Engineer: The target is a PHLOEM PROTEIN 2-LIKE A9-like protein from malvids, possibly a single domain of it. The site spans strands and loops rich in lysines and aromatic residues, and the binder is an antibody Fv, numbered sequentially along each chain.

Target: MKQNRRQWNGTRSNDPVELVQVCWLEVTGSVEVKHGKKYQIGFKISLKADAFGWGGCPVFMMAKLGKKGKYTSRKMKPLDHLGKEAAEIPDEKVEILVPEQGENQLYFGLYEVWNGKWKGGLLIHHAFIREVK

Starting binder: VH: QVQLVQSGAELKKPGASVKLSCKASGYTLTSQFISWVKQATGQGLEWIGEILPKDGYTYYNEKFKGRATLTADKSTSTAYMELRSLRSEDSAVYFCARFIDEYLAWIWGTGTTVTVSS VL: DIQMTQSPSSLSASVGDRVTITCKASDHLPPFFAWYQQKPGQAPRLLISGGYNLATGVPSRFSGSGTGKDYTLTISSLQPEDFATYYCQQFNPMGPTFGGGTKVEIK

Analyst: Every structure and binding outcome here is predicted rather than measured. Each mutant is compared with the template, the best design so far.

Engineer: What's the likely effect of VH Y57L?

Analyst: Likely a loss in binding. This CDR-H2 tyrosine lies against target K77 and P78, and with leucine the complex has no reliable pose. A flat ring may cover the lysine chain and proline better.

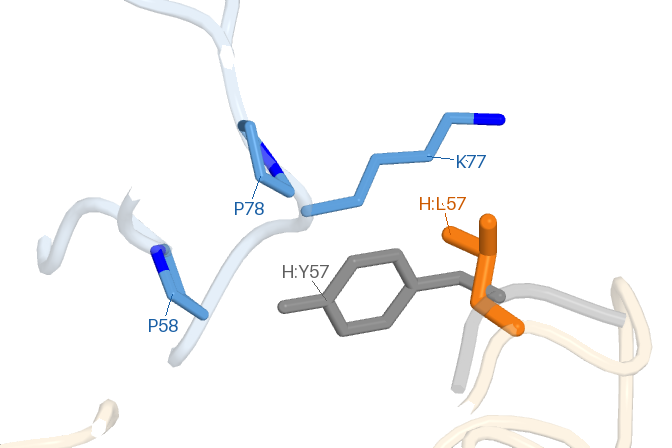
VH Y57L near target P58, K77 and P78, with the old side chain gray, the new one orange and target residues blue. In every panel, a dashed line is a polar contact in that particular model; only those that persist from model to model count as bonds in the text.

Engineer: Is VH Y57I harmful or helpful?

Analyst: Very harmful, the prediction suggests. The tyrosine's packing on target K77 and P78 again gives way to an uncertain pose. Hydrophobicity alone seems insufficient, and branching close to the backbone may fit especially poorly.

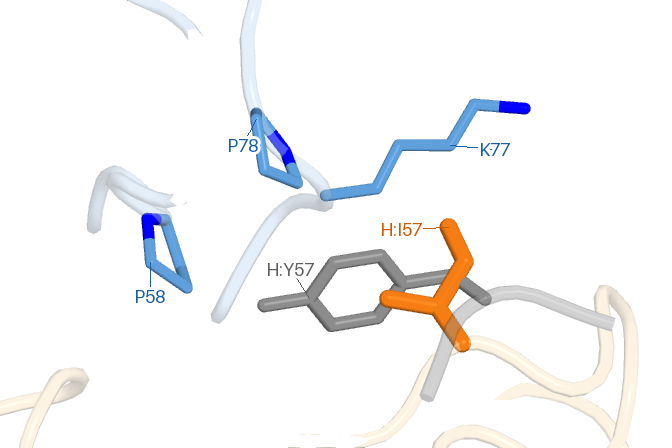
VH Y57I with target P58, K77 and P78.

Engineer: How does binding shift, if at all, with VL G51T?

Analyst: It isn't predicted to shift appreciably, so the template stays. Neither residue makes lasting contact with the target from this CDR-L2 position, which may explain the tolerance.

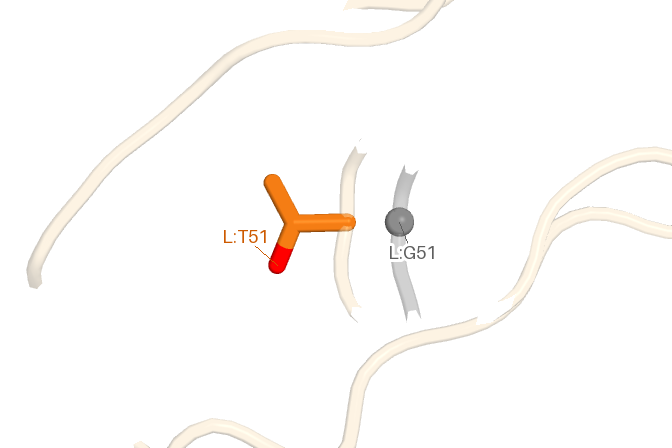
VL G51T, with no target residue close enough to draw.

Engineer: Would VH Y57R bind any differently from the template?

Analyst: Yes, far more weakly in the model, with no dependable pose. Arginine would bring positive charge to where tyrosine meets target K77, and like leucine and isoleucine it lacks an aromatic ring.

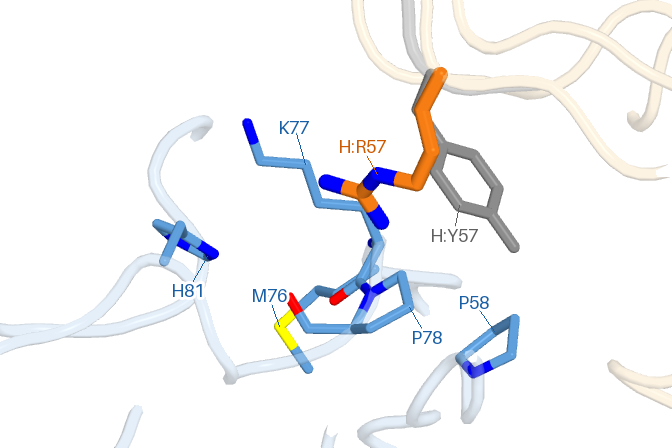
VH Y57R laid onto the earlier design's pose, with target P58, M76, K77, P78 and H81.

Engineer: Does VH L52G make this a weaker binder?

Analyst: Yes, a much weaker one, as predicted. This CDR-H2 leucine also rests against target K77, and the glycine mutant cannot be placed with confidence. Removing the side chain probably leaves a gap and may loosen the loop.

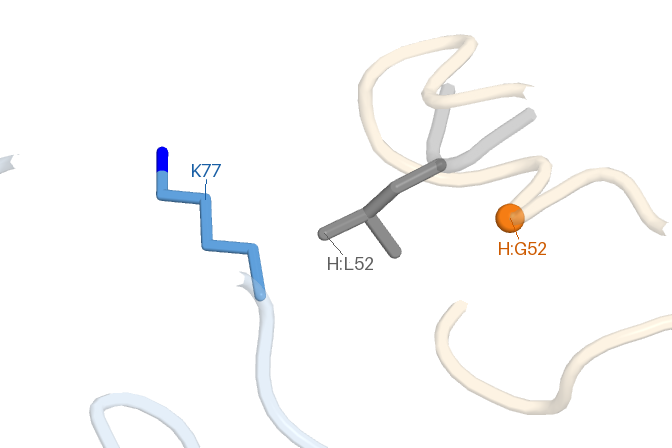
VH L52G beside target K77.

Engineer: What's the expected effect of VL N53W?

Analyst: A predicted gain in binding, and this mutant becomes the template. In CDR-L2, asparagine touches target K70, while tryptophan covers both G69 and K70. Its broad ring plausibly suits the exposed glycine backbone and the lysine's hydrocarbon stretch. Elsewhere, VH D101 gains a backbone-to-backbone hydrogen bond with target S73, and VL M94 reaches target W114.

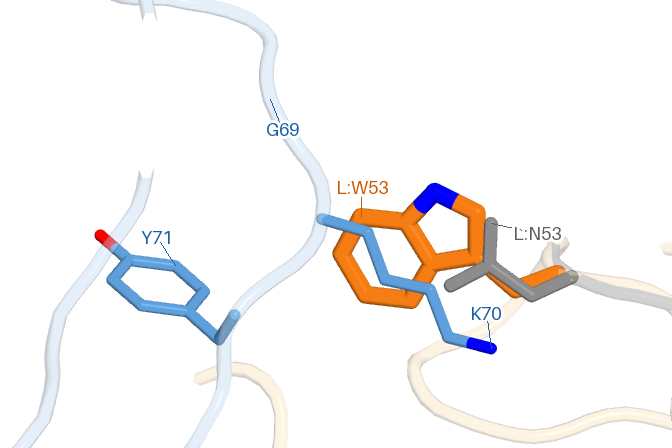
VL N53W with target G69, K70 and Y71.

Engineer: Does VH D101F help or harm?

Analyst: It harms predicted binding greatly. This CDR-H3 aspartate hydrogen-bonds through its backbone to target S73 and forms a salt bridge with target R74. With phenylalanine the pose is unresolved, so a bulky nonpolar ring may be unsuited to this polar stretch of strand.

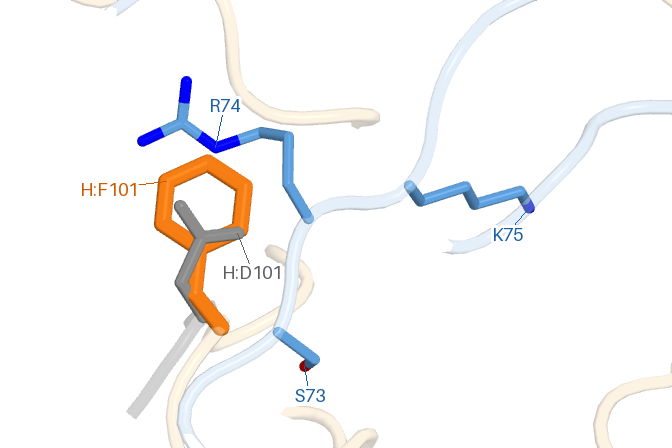
VH D101F with target S73, R74 and K75.

Engineer: Which way, if any, does VH D55N move binding?

Analyst: Sharply downward, by prediction. The CDR-H2 aspartate forms a salt bridge with target K77, which asparagine only grazes. The two are similar in size, so charge is probably what matters. VH K54 gains a salt bridge with target E92, but VH D101 loses some contact with target S73 and R74.

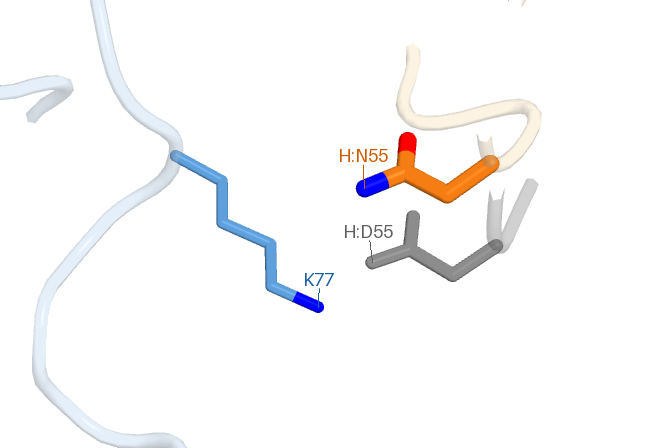
VH D55N beside target K77.

Engineer: Would VH F33L change how tightly the antibody binds?

Analyst: Yes, it is expected to bind far more weakly. The CDR-H1 phenylalanine spans target K75, M76 and K77, whereas leucine yields no trustworthy pose. It is presumably too small to cover that stretch.

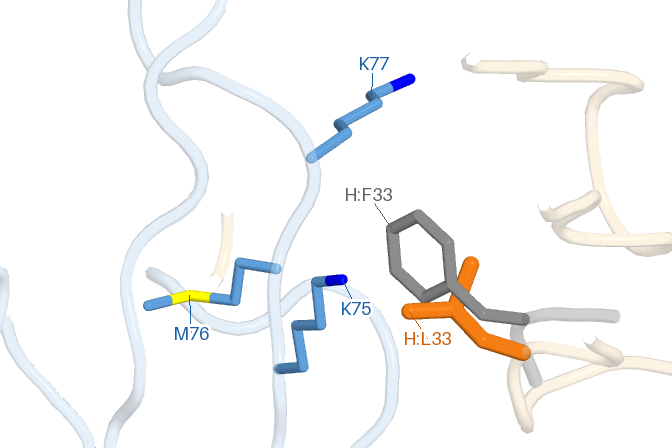
VH F33L with target K75, M76 and K77.

Engineer: Can you tell me whether VH L52I weakens binding?

Analyst: Not weaker, just about equivalent in the prediction, so leucine stays. Isoleucine keeps the contact with target K77, although VL M94 slips off target W114. Similar aliphatic bulk seems sufficient here.

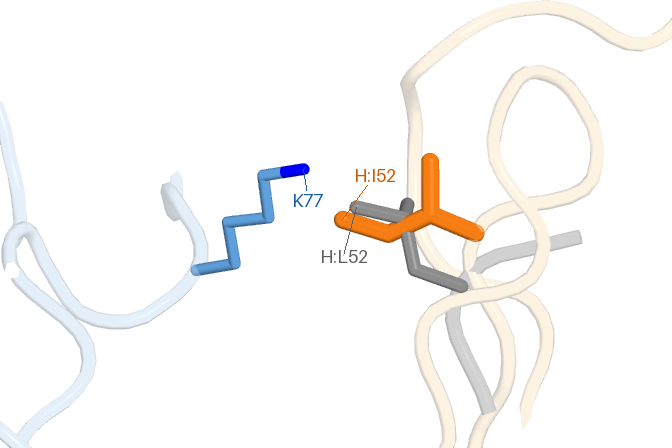
VH L52I beside target K77.

Engineer: What is VH L52W likely to do?

Analyst: Lower the predicted binding. Tryptophan leaves target K77 for E92, and VH S31 loses its packing on that glutamate as other contacts rearrange. Together with glycine and isoleucine, this suggests a space best filled by a medium-sized side chain.

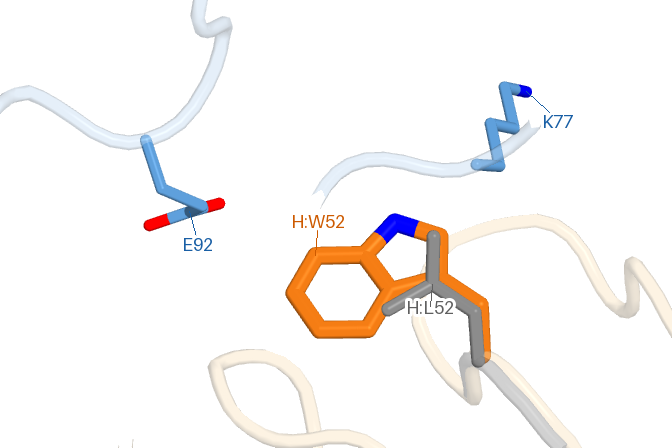
VH L52W with target K77 and E92.

Engineer: Is VH K54G helpful or harmful?

Analyst: Neither, going by the model, and the template is unchanged. Glycine gives up this CDR-H2 lysine's salt bridge with target D91 and makes no lasting contact itself. That pair apparently contributes little, perhaps because water competes for both charges.

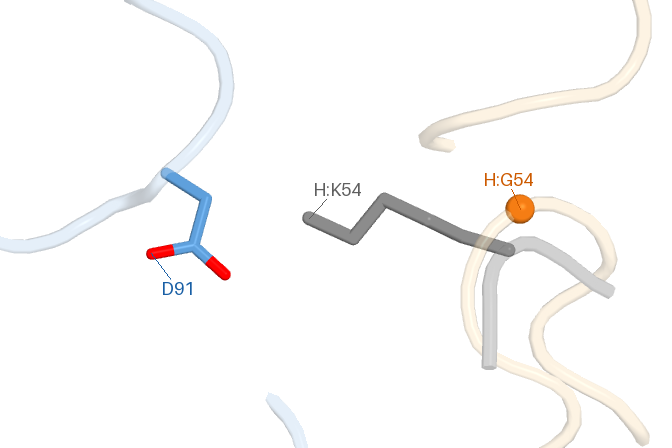
VH K54G beside target D91.

Engineer: Does binding shift with VH D101N?

Analyst: It shifts upward in the prediction, and the mutation joins VL N53W in the template. Asparagine loses the salt bridge with target R74 and the backbone-to-backbone bond with S73. It still lies against both, keeps another hydrogen bond to S73, and adds one to the backbone of target K75. Its amide can donate a hydrogen bond, which aspartate and phenylalanine side chains cannot, and that may outweigh the lost charge. VL P93 and M94 also gain contact with target C57, while VL P30 leaves target W114.

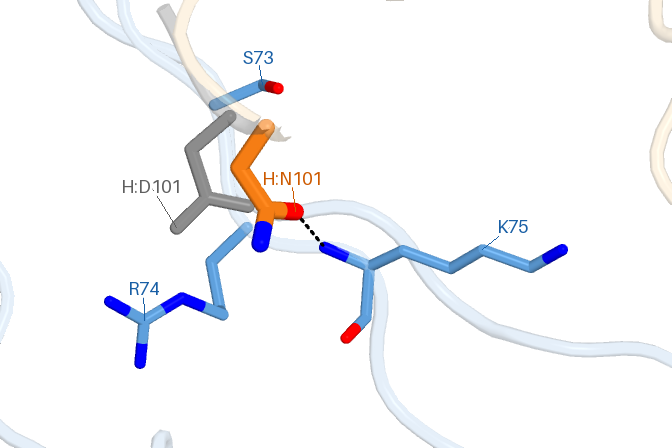
VH D101N with target S73, R74 and K75.

Engineer: Would the VL N92G mutant bind differently from this template?

Analyst: Yes, much more weakly, as computed. The CDR-L3 asparagine sits against target W114, which glycine scarcely reaches. Lost packing or a looser loop could be responsible, and VL P30 returning to that tryptophan doesn't compensate.

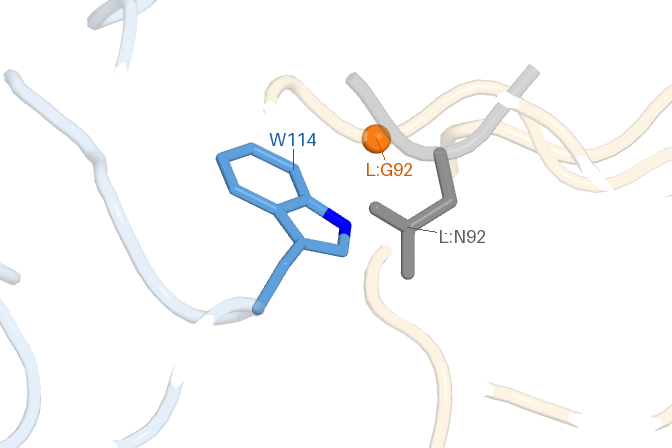
VL N92G beside target W114.

Engineer: Is the binder any weaker with VH F99W?

Analyst: No, it is modelled as roughly equivalent, so phenylalanine stays. In CDR-H3, phenylalanine contacts target F60 and K75, while tryptophan keeps only F60. VL F91 picks up both residues and VH L104 meets target Y71, so the changes may balance.

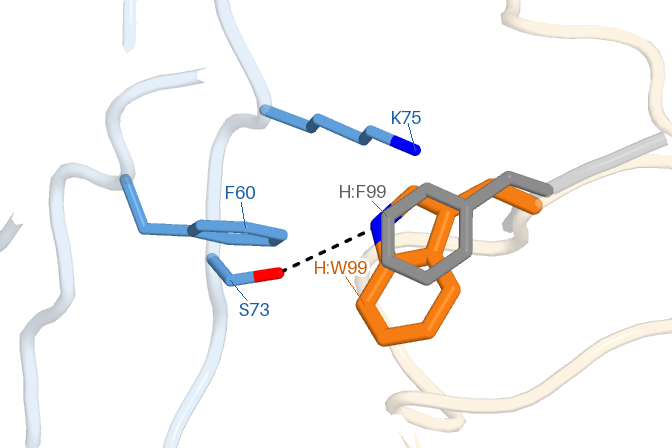
VH F99W with target F60, S73 and K75.

Engineer: What effect should I expect from VL P30G?

Analyst: A gain in predicted binding, so it is carried forward. Neither the template's proline nor the glycine holds a steady target contact from this CDR-L1 position, so contacts don't explain the result. Added backbone freedom is only a possibility.

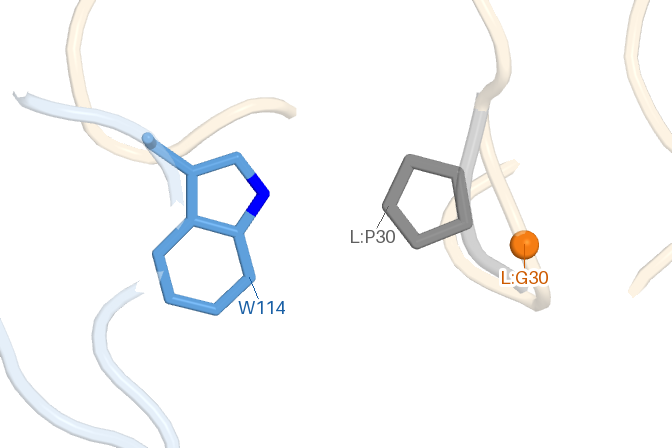
VL P30G with target W114.

Engineer: Which design comes out best overall?

Analyst: The one carrying VL N53W, VH D101N and VL P30G. It is predicted to bind far better than the starting design, with a confidently modelled interface.

Final binder: VH: QVQLVQSGAELKKPGASVKLSCKASGYTLTSQFISWVKQATGQGLEWIGEILPKDGYTYYNEKFKGRATLTADKSTSTAYMELRSLRSEDSAVYFCARFINEYLAWIWGTGTTVTVSS VL: DIQMTQSPSSLSASVGDRVTITCKASDHLGPFFAWYQQKPGQAPRLLISGGYWLATGVPSRFSGSGTGKDYTLTISSLQPEDFATYYCQQFNPMGPTFGGGTKVEIK

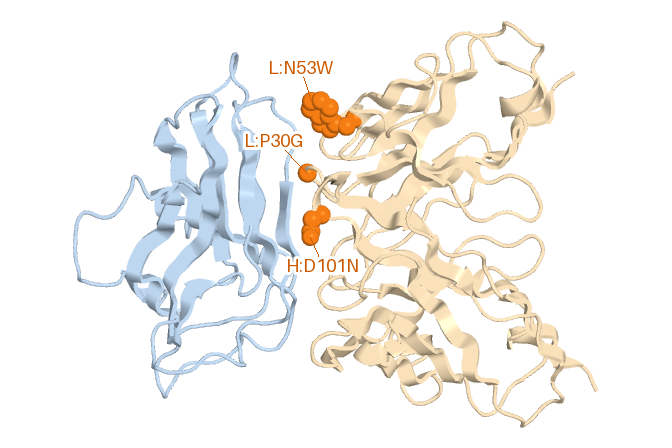
The whole final complex, with the target pale blue, the binder pale orange and side chains that differ from the start as orange spheres.

Engineer: So what does this target want from a binder?

Analyst: The predictions favor surrounding target K77 with aromatic rings at VH 33 and 57 and a negative charge at VH 55. They favor leucine or isoleucine at VH 52, although that position has no steady contact in the final model. Along target S73 to K75, they prefer asparagine's neutral amide at VH 101. They also favor tryptophan at VL 53 against target G69 and K70, asparagine at VL 92 against target W114, and glycine at VL 30.

VH 54, VH 99 and VL 51 tolerate the substitutions tried. The predictions argue against replacing the rings around target K77 with aliphatic or positive side chains, neutralizing VH 55, putting bulky rings at VH 52 or 101, and trimming VH 52 or VL 92 to glycine.